Client: My target is the putative Se/S carrier protein-like domain-containing protein from Clostridia, possibly one domain of it: MEKLKGKEIIIVFRSTHDAIKAKNLLGKEGIPFEVIPTPKEISAECGISLKIEEPLKSQALQILKSWKVRYRDDLL

My starting nanobody is: QLQLVESGGGLVQAGGSMRLSCAASGSFINYYMGWHRQAPGKQRELVAAIVYRVTDYDDSVKGRFTISRDNTKNTVYLQMNSLKVEDTAVYYCARAEGFNSDWDYWGQGTQVTVSS

A model of the two together, with the target as the first chain:
């Protein structure tokens, strides 16, 4: 099962509002995620990030883009 | 507590088809779901998994088995085609919170026997 053994990715947001919106959208869609503190090595405006397993990355980001959630594109 | 109940197993001739069902007592929409099997004297092995719209398979069943789910019925399916004697096993449905998590809920299993 190599397809589902992917690494984890971290989505960092531009605001707490964006992070909460993302959490609600992905939860309703059925995409599993973990809410984590934004890693200290990342300079970010929001201290809340989402951790998602890599096989779900493209689908998660498509949802966030379609709802205009602002995330740090340069970190992905 | 989430309960998982497998059904649909039985006896089938090699080359035949069978569909297994796994009924859940609650929603699994945000979880990994998997079909595992254990043949006599062997370790339990994961053969198919699904999360959201992503599926994956063990190489031994690729192209022959299809996992699917119906979230409105809280049910996961395993369609098994081109069955081989080697597919004879007890098949279990299980849930996990993530890929790095252990499987936390299991059904009691359903026997699949493939005769030559």
């Amino acid at each position: 099962m190599e397809k589902l053994k992917g690494k984890e990715i971290i989505i960092v947001f531009r605001s707490t509002h964006d992070a909460i919106k993302a959490k609600n959208l992905l939860g309703k869609e059925g995409i599993p995620f973990e809410v984590i503190p934004t890693p200290k090595e990342i300079s970010a405006e929001c201290g809340i990030s989402l951790k998602i397993e890599e096989p779900l990355k493209s689908q998660a980001l498509q949802i966030l883009k379609s709802w205009k959630v602002r995330y740090r594109d340069d970190l992905l | 507590q989430l309960q998982l109940v497998e059904s649909g197993g039985g006896l089938v001739q090699a080359g035949g088809s069978m569909r297994l069902s796994c009924a859940a007592s609650g929603s699994f929409i945000n979880y990994y779901m998997g079909w595992h099997r254990q043949a006599p004297g062997k370790q339990r092995e994961l053969v198919a998994a699904i999360v959201y719209r992503v599926t994956d398979y063990d190489d031994s069943v690729k192209g022959r088995f299809t996992i699917s789910r119906d979230n409105t019925k809280n049910t996961v399916y395993l369609q098994m085609n081109s069955l081989k004697v080697e597919d004879t096993a007890v098949y279990y449905c299980a849930r996990a919170e993530g890929f790095n998590s252990d499987w936390d809920y299991w059904g009691q299993g359903t026997q699949v026997t493939v005769s030559s």

How does it sit?

Consultant: Every structure and outcome here is computed, not measured in a laboratory. Numbering runs sequentially along each chain, without an antibody scheme.

In the binder's CDR1, I29 and N30 rest against target G30, while Y32 lies against target L4 and E53 and hydrogen-bonds to the latter. Framework L46 and CDR2's A49 meet target M1. Also in CDR2, V51 touches target P32 and L56, and V54 touches target K3 and L4. Binder Y52 contacts target E29, I31 and Q59, hydrogen-bonding to E29. Binder D56 nestles against the target's N-terminus and hydrogen-bonds to the backbone of E2, K3 and L4. From CDR3, F99 covers target L4 and K5, and its backbone hydrogen-bonds to target E53.

Client: What does the binder swap N100R do?

Consultant: It makes a poorer predicted binder. N100, in CDR3, only grazes target E53. Arginine might seem suited to a nearby glutamate, but the variant has no reliable pose, so the contacts leave the loss unexplained.

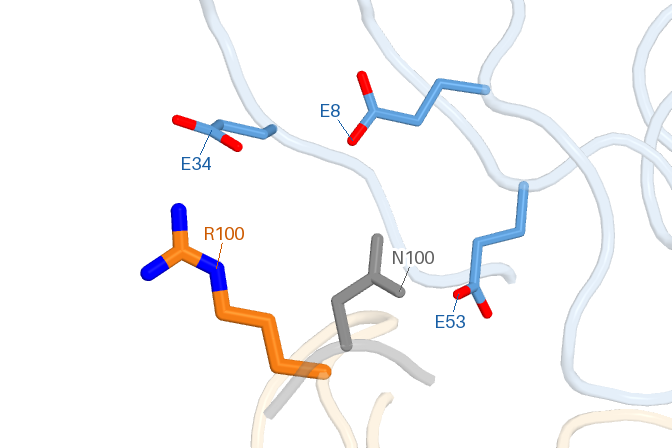
N100R near target E8, E34 and E53, with the old side chain gray, the new one orange and target residues blue. Here and below, any dashes link polar atoms that lie close in one sampled model; the text counts only contacts that most of the models share.

Client: And D56Y?

Consultant: That is a far poorer predicted binder. Aspartate's compact carboxylate suits the backbone NH groups of target E2, K3 and L4. A bulky tyrosine probably cannot reproduce that arrangement, though its placement is uncertain.

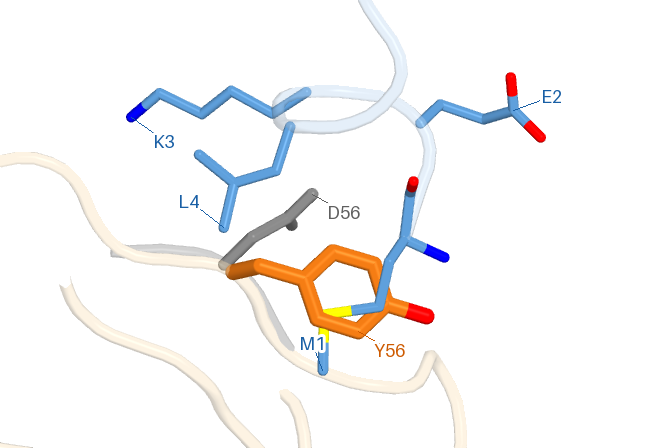
D56Y laid onto the earlier pose, beside target M1, E2, K3 and L4.

Client: How about A49W with D56G?

Consultant: The pair gives a poorer predicted binder, with no dependable pose. Glycine removes the side chain that holds the target's N-terminal backbone, while tryptophan adds bulk where alanine meets target M1. Either could be responsible.

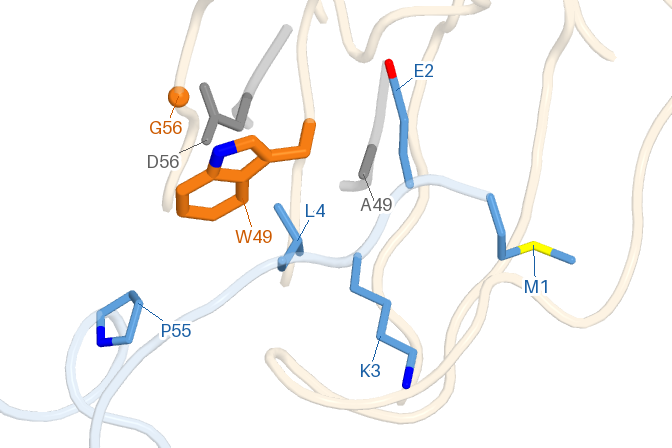
A49W and D56G with target M1 through L4 and P55.

Client: What about G98N and F99Y in CDR3?

Consultant: This variant is a much poorer predicted binder and cannot be placed confidently. Binder G98 just brushes target E53, but its flexibility may help F99 reach target L4 and K5. Restricting the loop or adding a hydroxyl to the ring could each interfere.

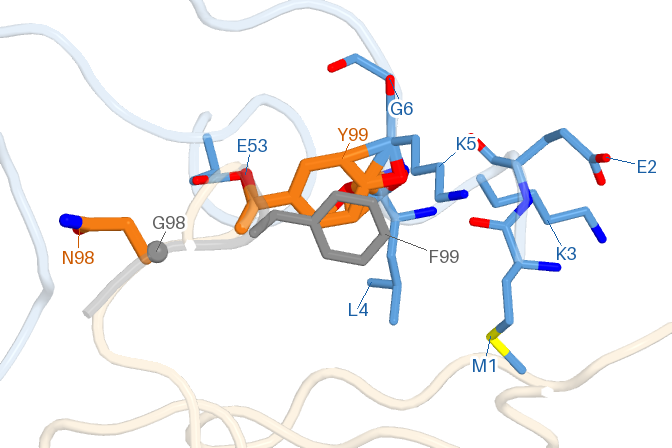
G98N and F99Y with target M1 through G6 and E53.

Client: How does Y32W fare?

Consultant: It is a far poorer predicted binder. Tyrosine offers both a ring against target L4 and a hydrogen bond to target E53. Tryptophan is larger and carries its donor elsewhere, so it may not manage both, but there is no trustworthy pose to check.

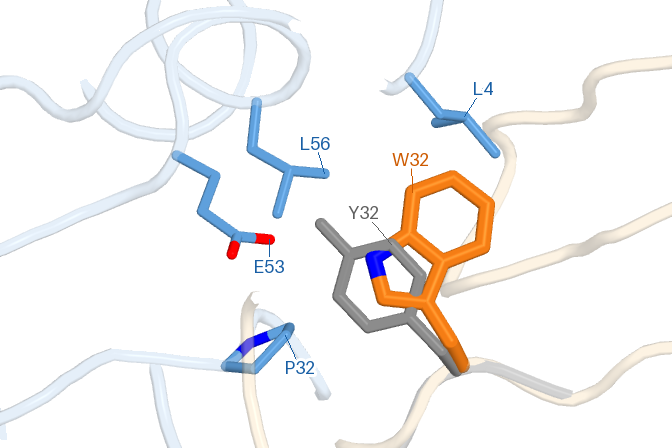
Y32W laid onto the earlier pose, among target L4, P32, E53 and L56.

Client: And N30L together with Y32I?

Consultant: They yield a much poorer predicted binder, whose position is unresolved. Isoleucine has neither tyrosine's ring nor a side-chain donor for target E53, and leucine replaces a polar amide beside target G30. Their effects cannot be separated.

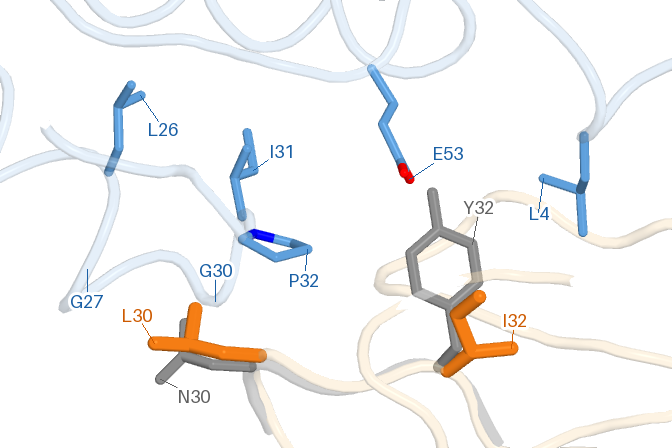
N30L and Y32I overlaid on the earlier pose, near target L4, G30, P32 and E53.

Client: What comes of N30Y plus F99I?

Consultant: A poorer predicted binder. A large ring replaces the small amide against target G30, and a branched chain replaces the flat ring over target L4 and K5. Either shape might fit less well, although the new contacts are uncertain.

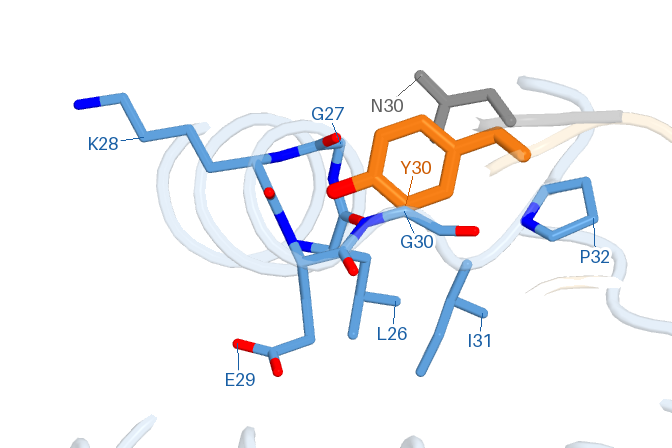
N30Y overlaid on the earlier pose, alongside target L26 through P32.

Client: What about Y32F with D56N?

Consultant: The result is a far poorer predicted binder, lacking a reliable pose. Both swaps roughly preserve shape, but phenylalanine has no hydroxyl for target E53, and asparagine offers the target's N-terminal backbone no negative charge. That suggests polar chemistry matters at one or both positions.

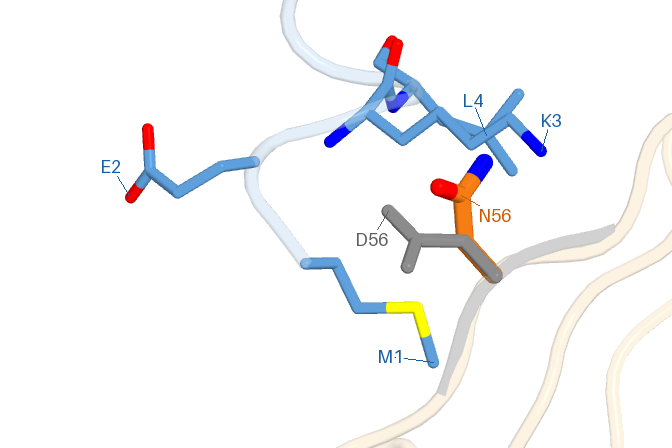
D56N laid onto the earlier pose, beside target M1 through L4.

Client: And Y52W with N100D?

Consultant: This is a much poorer predicted binder. Tryptophan may fit badly where tyrosine meets target E29, I31 and Q59, and aspartate may be repelled by target E53. Without a settled pose, both remain conjecture.

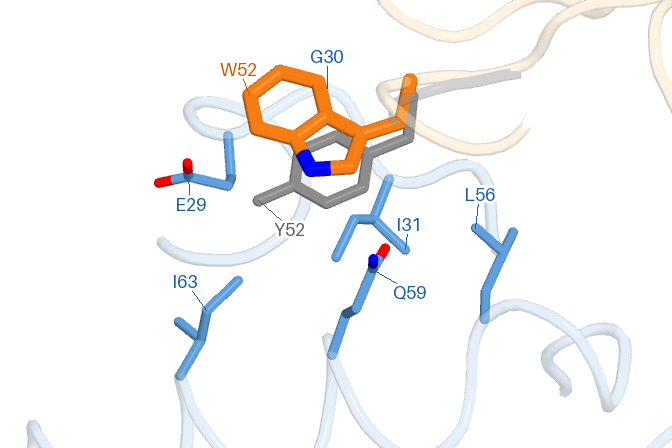
Y52W overlaid on the earlier pose, near target E29, I31 and Q59.

Client: What do G98S and D102G do?

Consultant: They make a better predicted binder, which replaces the start as the incumbent, the design to beat. Serine only grazes target E53, as glycine does, and binder position 102 has no steady contact either way. Binder A49 even loses target M1, and F99 loses target K5, so these contacts don't explain the gain. A changed CDR3 shape or charge might.

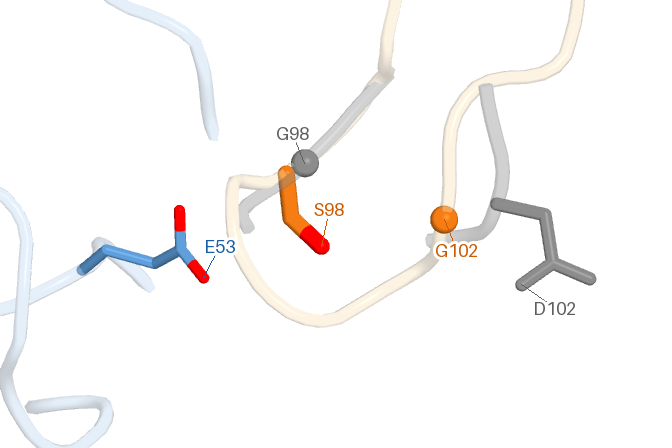
G98S and D102G with target E53.

Client: On that incumbent, how does V54L do?

Consultant: It gives a better predicted binder and is carried forward. In the incumbent, valine touches only target L4. Leucine keeps that contact and reaches target P55, L56 and Q59, so its extra length probably fills a largely nonpolar space between the target's N-terminal loop and that helix.

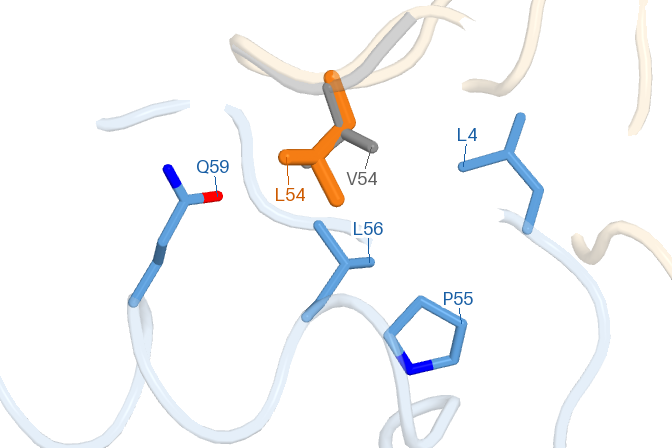
V54L among target L4, P55, L56 and Q59.

Client: And E97R?

Consultant: That variant is a better predicted binder and becomes the incumbent. Both side chains at this CDR3 position merely skim target P32, and binder Y52 loses its hydrogen bond to target E29, so direct contacts offer no explanation. Reversing the charge may suit a site bearing several glutamates.

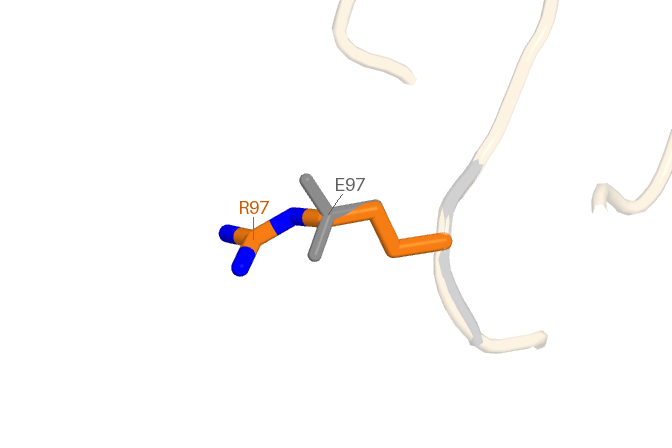
E97R, with no target residue close enough to draw.

Client: What happens with Y32N and S98T?

Consultant: They produce a far poorer predicted binder. Asparagine still hydrogen-bonds to target E53 but gives up the ring's packing against target L4, P32 and E53. Threonine now presses against E53, while binder N100 loses the hydrogen bond it makes there in the incumbent. Other contacts shift both ways. A hydrogen bond alone may be insufficient at position 32, though threonine could share the blame.

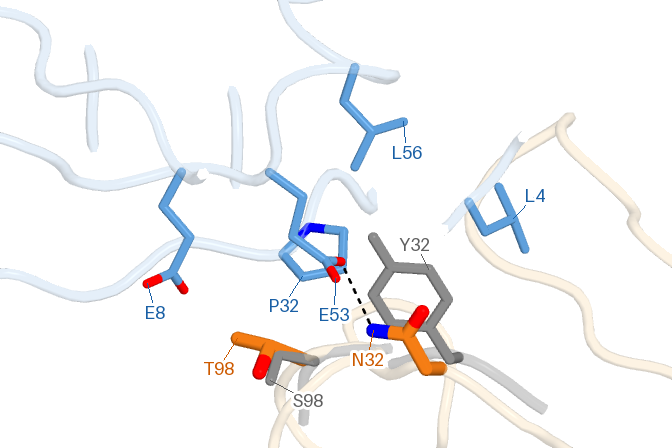
Y32N and S98T near target L4, P32 and E53.

Client: How about F99D?

Consultant: It is a much poorer predicted binder, with no clear pose. Phenylalanine shields the nonpolar side chain of target L4. Aspartate would remove that cover and put a charge near both L4 and the target's acidic E53, probably an unfavorable setting.

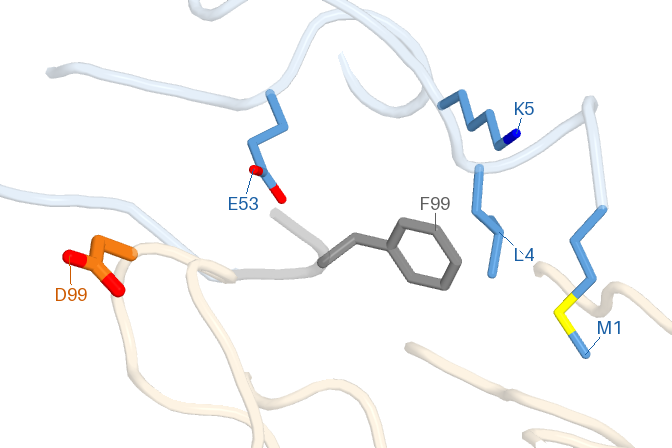
F99D laid onto the earlier pose, with target M1, L4, K5 and E53.

Client: And V51I with D58F?

Consultant: Together they make a far poorer predicted binder. Isoleucine keeps target L56 but trades P32 for P55, while binder position 58 hardly reaches target M1 before or after. CDR1 shifts too: I29 leaves target G30, and N30 moves from target G27 to E29 and I31. Extra bulk at 51 may reseat the binder, but that swap is not isolated.

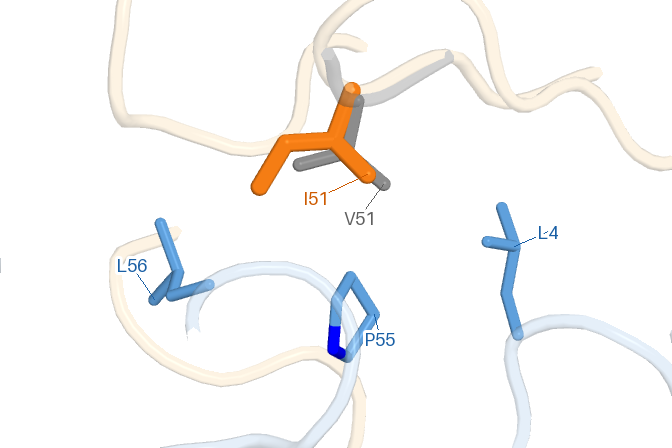
V51I near target L4, P55 and L56, with the old binder laid onto the new pose.

Client: What does N100R do on the current incumbent?

Consultant: It is a comparable predicted binder, so the incumbent stays. Here asparagine hydrogen-bonds to target E53 and the backbone of target G6. Arginine instead lies against target E8 and bonds to E53 through its own backbone. Binder Y52 regains its bond to target E29, while binder Y32 loses packing against E53. These trades may cancel. The same swap hurts the starting design, so context evidently matters.

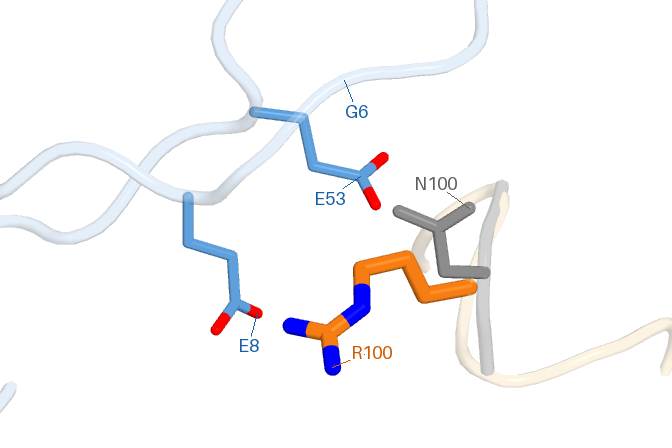
N100R with target G6, E8 and E53.

Client: What about Y32G and L54Y?

Consultant: That pair is a far poorer predicted binder, and its placement is uncertain. Glycine removes the side chain serving target L4, P32 and E53, while tyrosine may crowd leucine's space beside target P55, L56 and Q59.

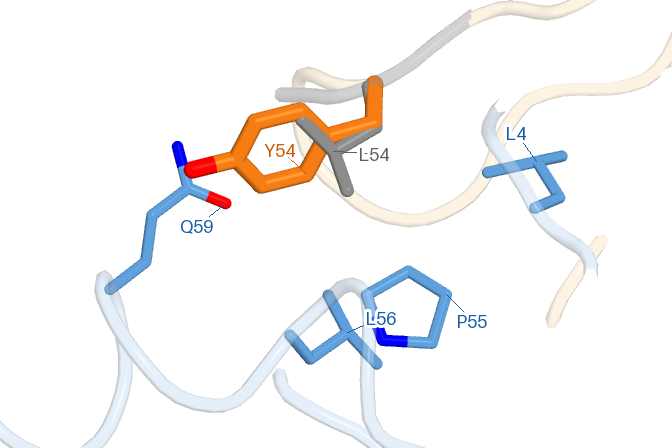
L54Y overlaid on the earlier pose, among target L4, P55, L56 and Q59.

Client: And F99I alone?

Consultant: It makes a poorer predicted binder. Isoleucine still touches target L4, but the backbone hydrogen bond to target E53 disappears. Binder L54 also loses target Q59, although binder V51 and Y52 gain contacts. Staying nonpolar may explain why this costs less than aspartate, while branching near the backbone may disturb the loop.

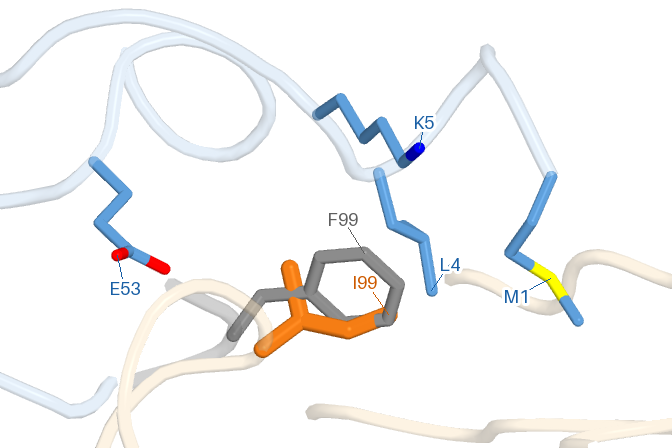
F99I beside target M1, L4, K5 and E53.

Client: How does Y52A fare?

Consultant: It is about as good a predicted binder, and the incumbent is retained. Alanine only brushes target E29, I31 and Q59, where tyrosine sits snugly. Binder L54 loses target Q59, but binder R53 picks it up through packing and a backbone hydrogen bond, and binder R97 bonds to the backbone of target F33. These may compensate for the missing ring.

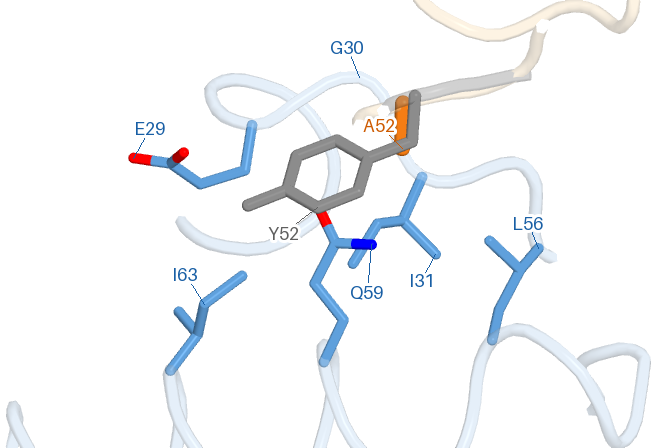
Y52A near target E29, I31, L56 and Q59.

Client: Which design is best overall?

Consultant: The one carrying V54L, E97R, G98S and D102G, a far better predicted binder than the start, with a confidently modelled interface: QLQLVESGGGLVQAGGSMRLSCAASGSFINYYMGWHRQAPGKQRELVAAIVYRLTDYDDSVKGRFTISRDNTKNTVYLQMNSLKVEDTAVYYCARARSFNSGWDYWGQGTQVTVSS

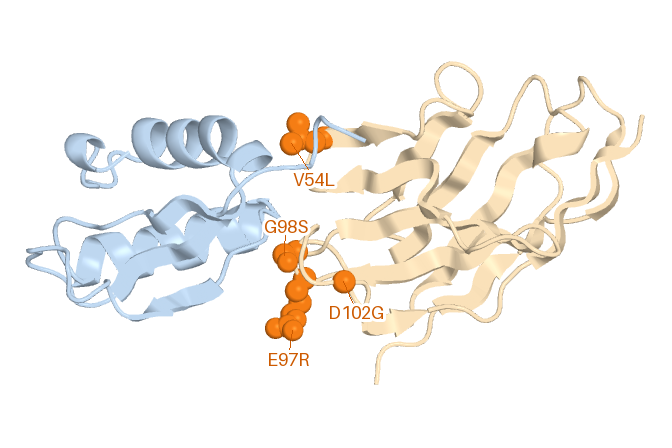
The whole final complex, with the target pale blue, the binder pale orange and side chains that differ from the start as orange spheres.

Client: So what does this target want from a binder?

Consultant: The predictions favor nonpolar packing around target L4, P32 and L56, bordered by well-placed hydrogen bonds. On the binder, that means tyrosine at 32, for its ring and its bond to target E53; aspartate at 56, for the target's N-terminal backbone; phenylalanine at 99, over target L4; and leucine at 54, reaching the helix. Valine at 51 and asparagine at 30 look worth keeping, though that evidence comes from paired swaps.

They also favor a less acidic CDR3, with R97 and the S98 and G102 pair, for reasons the contacts leave open. In that setting, position 52 tolerates alanine and 100 tolerates arginine. They disfavor tryptophan at 32, tyrosine at 56, and aspartate or isoleucine at 99. Every variant that replaces binder Y32, D56 or F99, alone or in a pair, is a poorer predicted binder.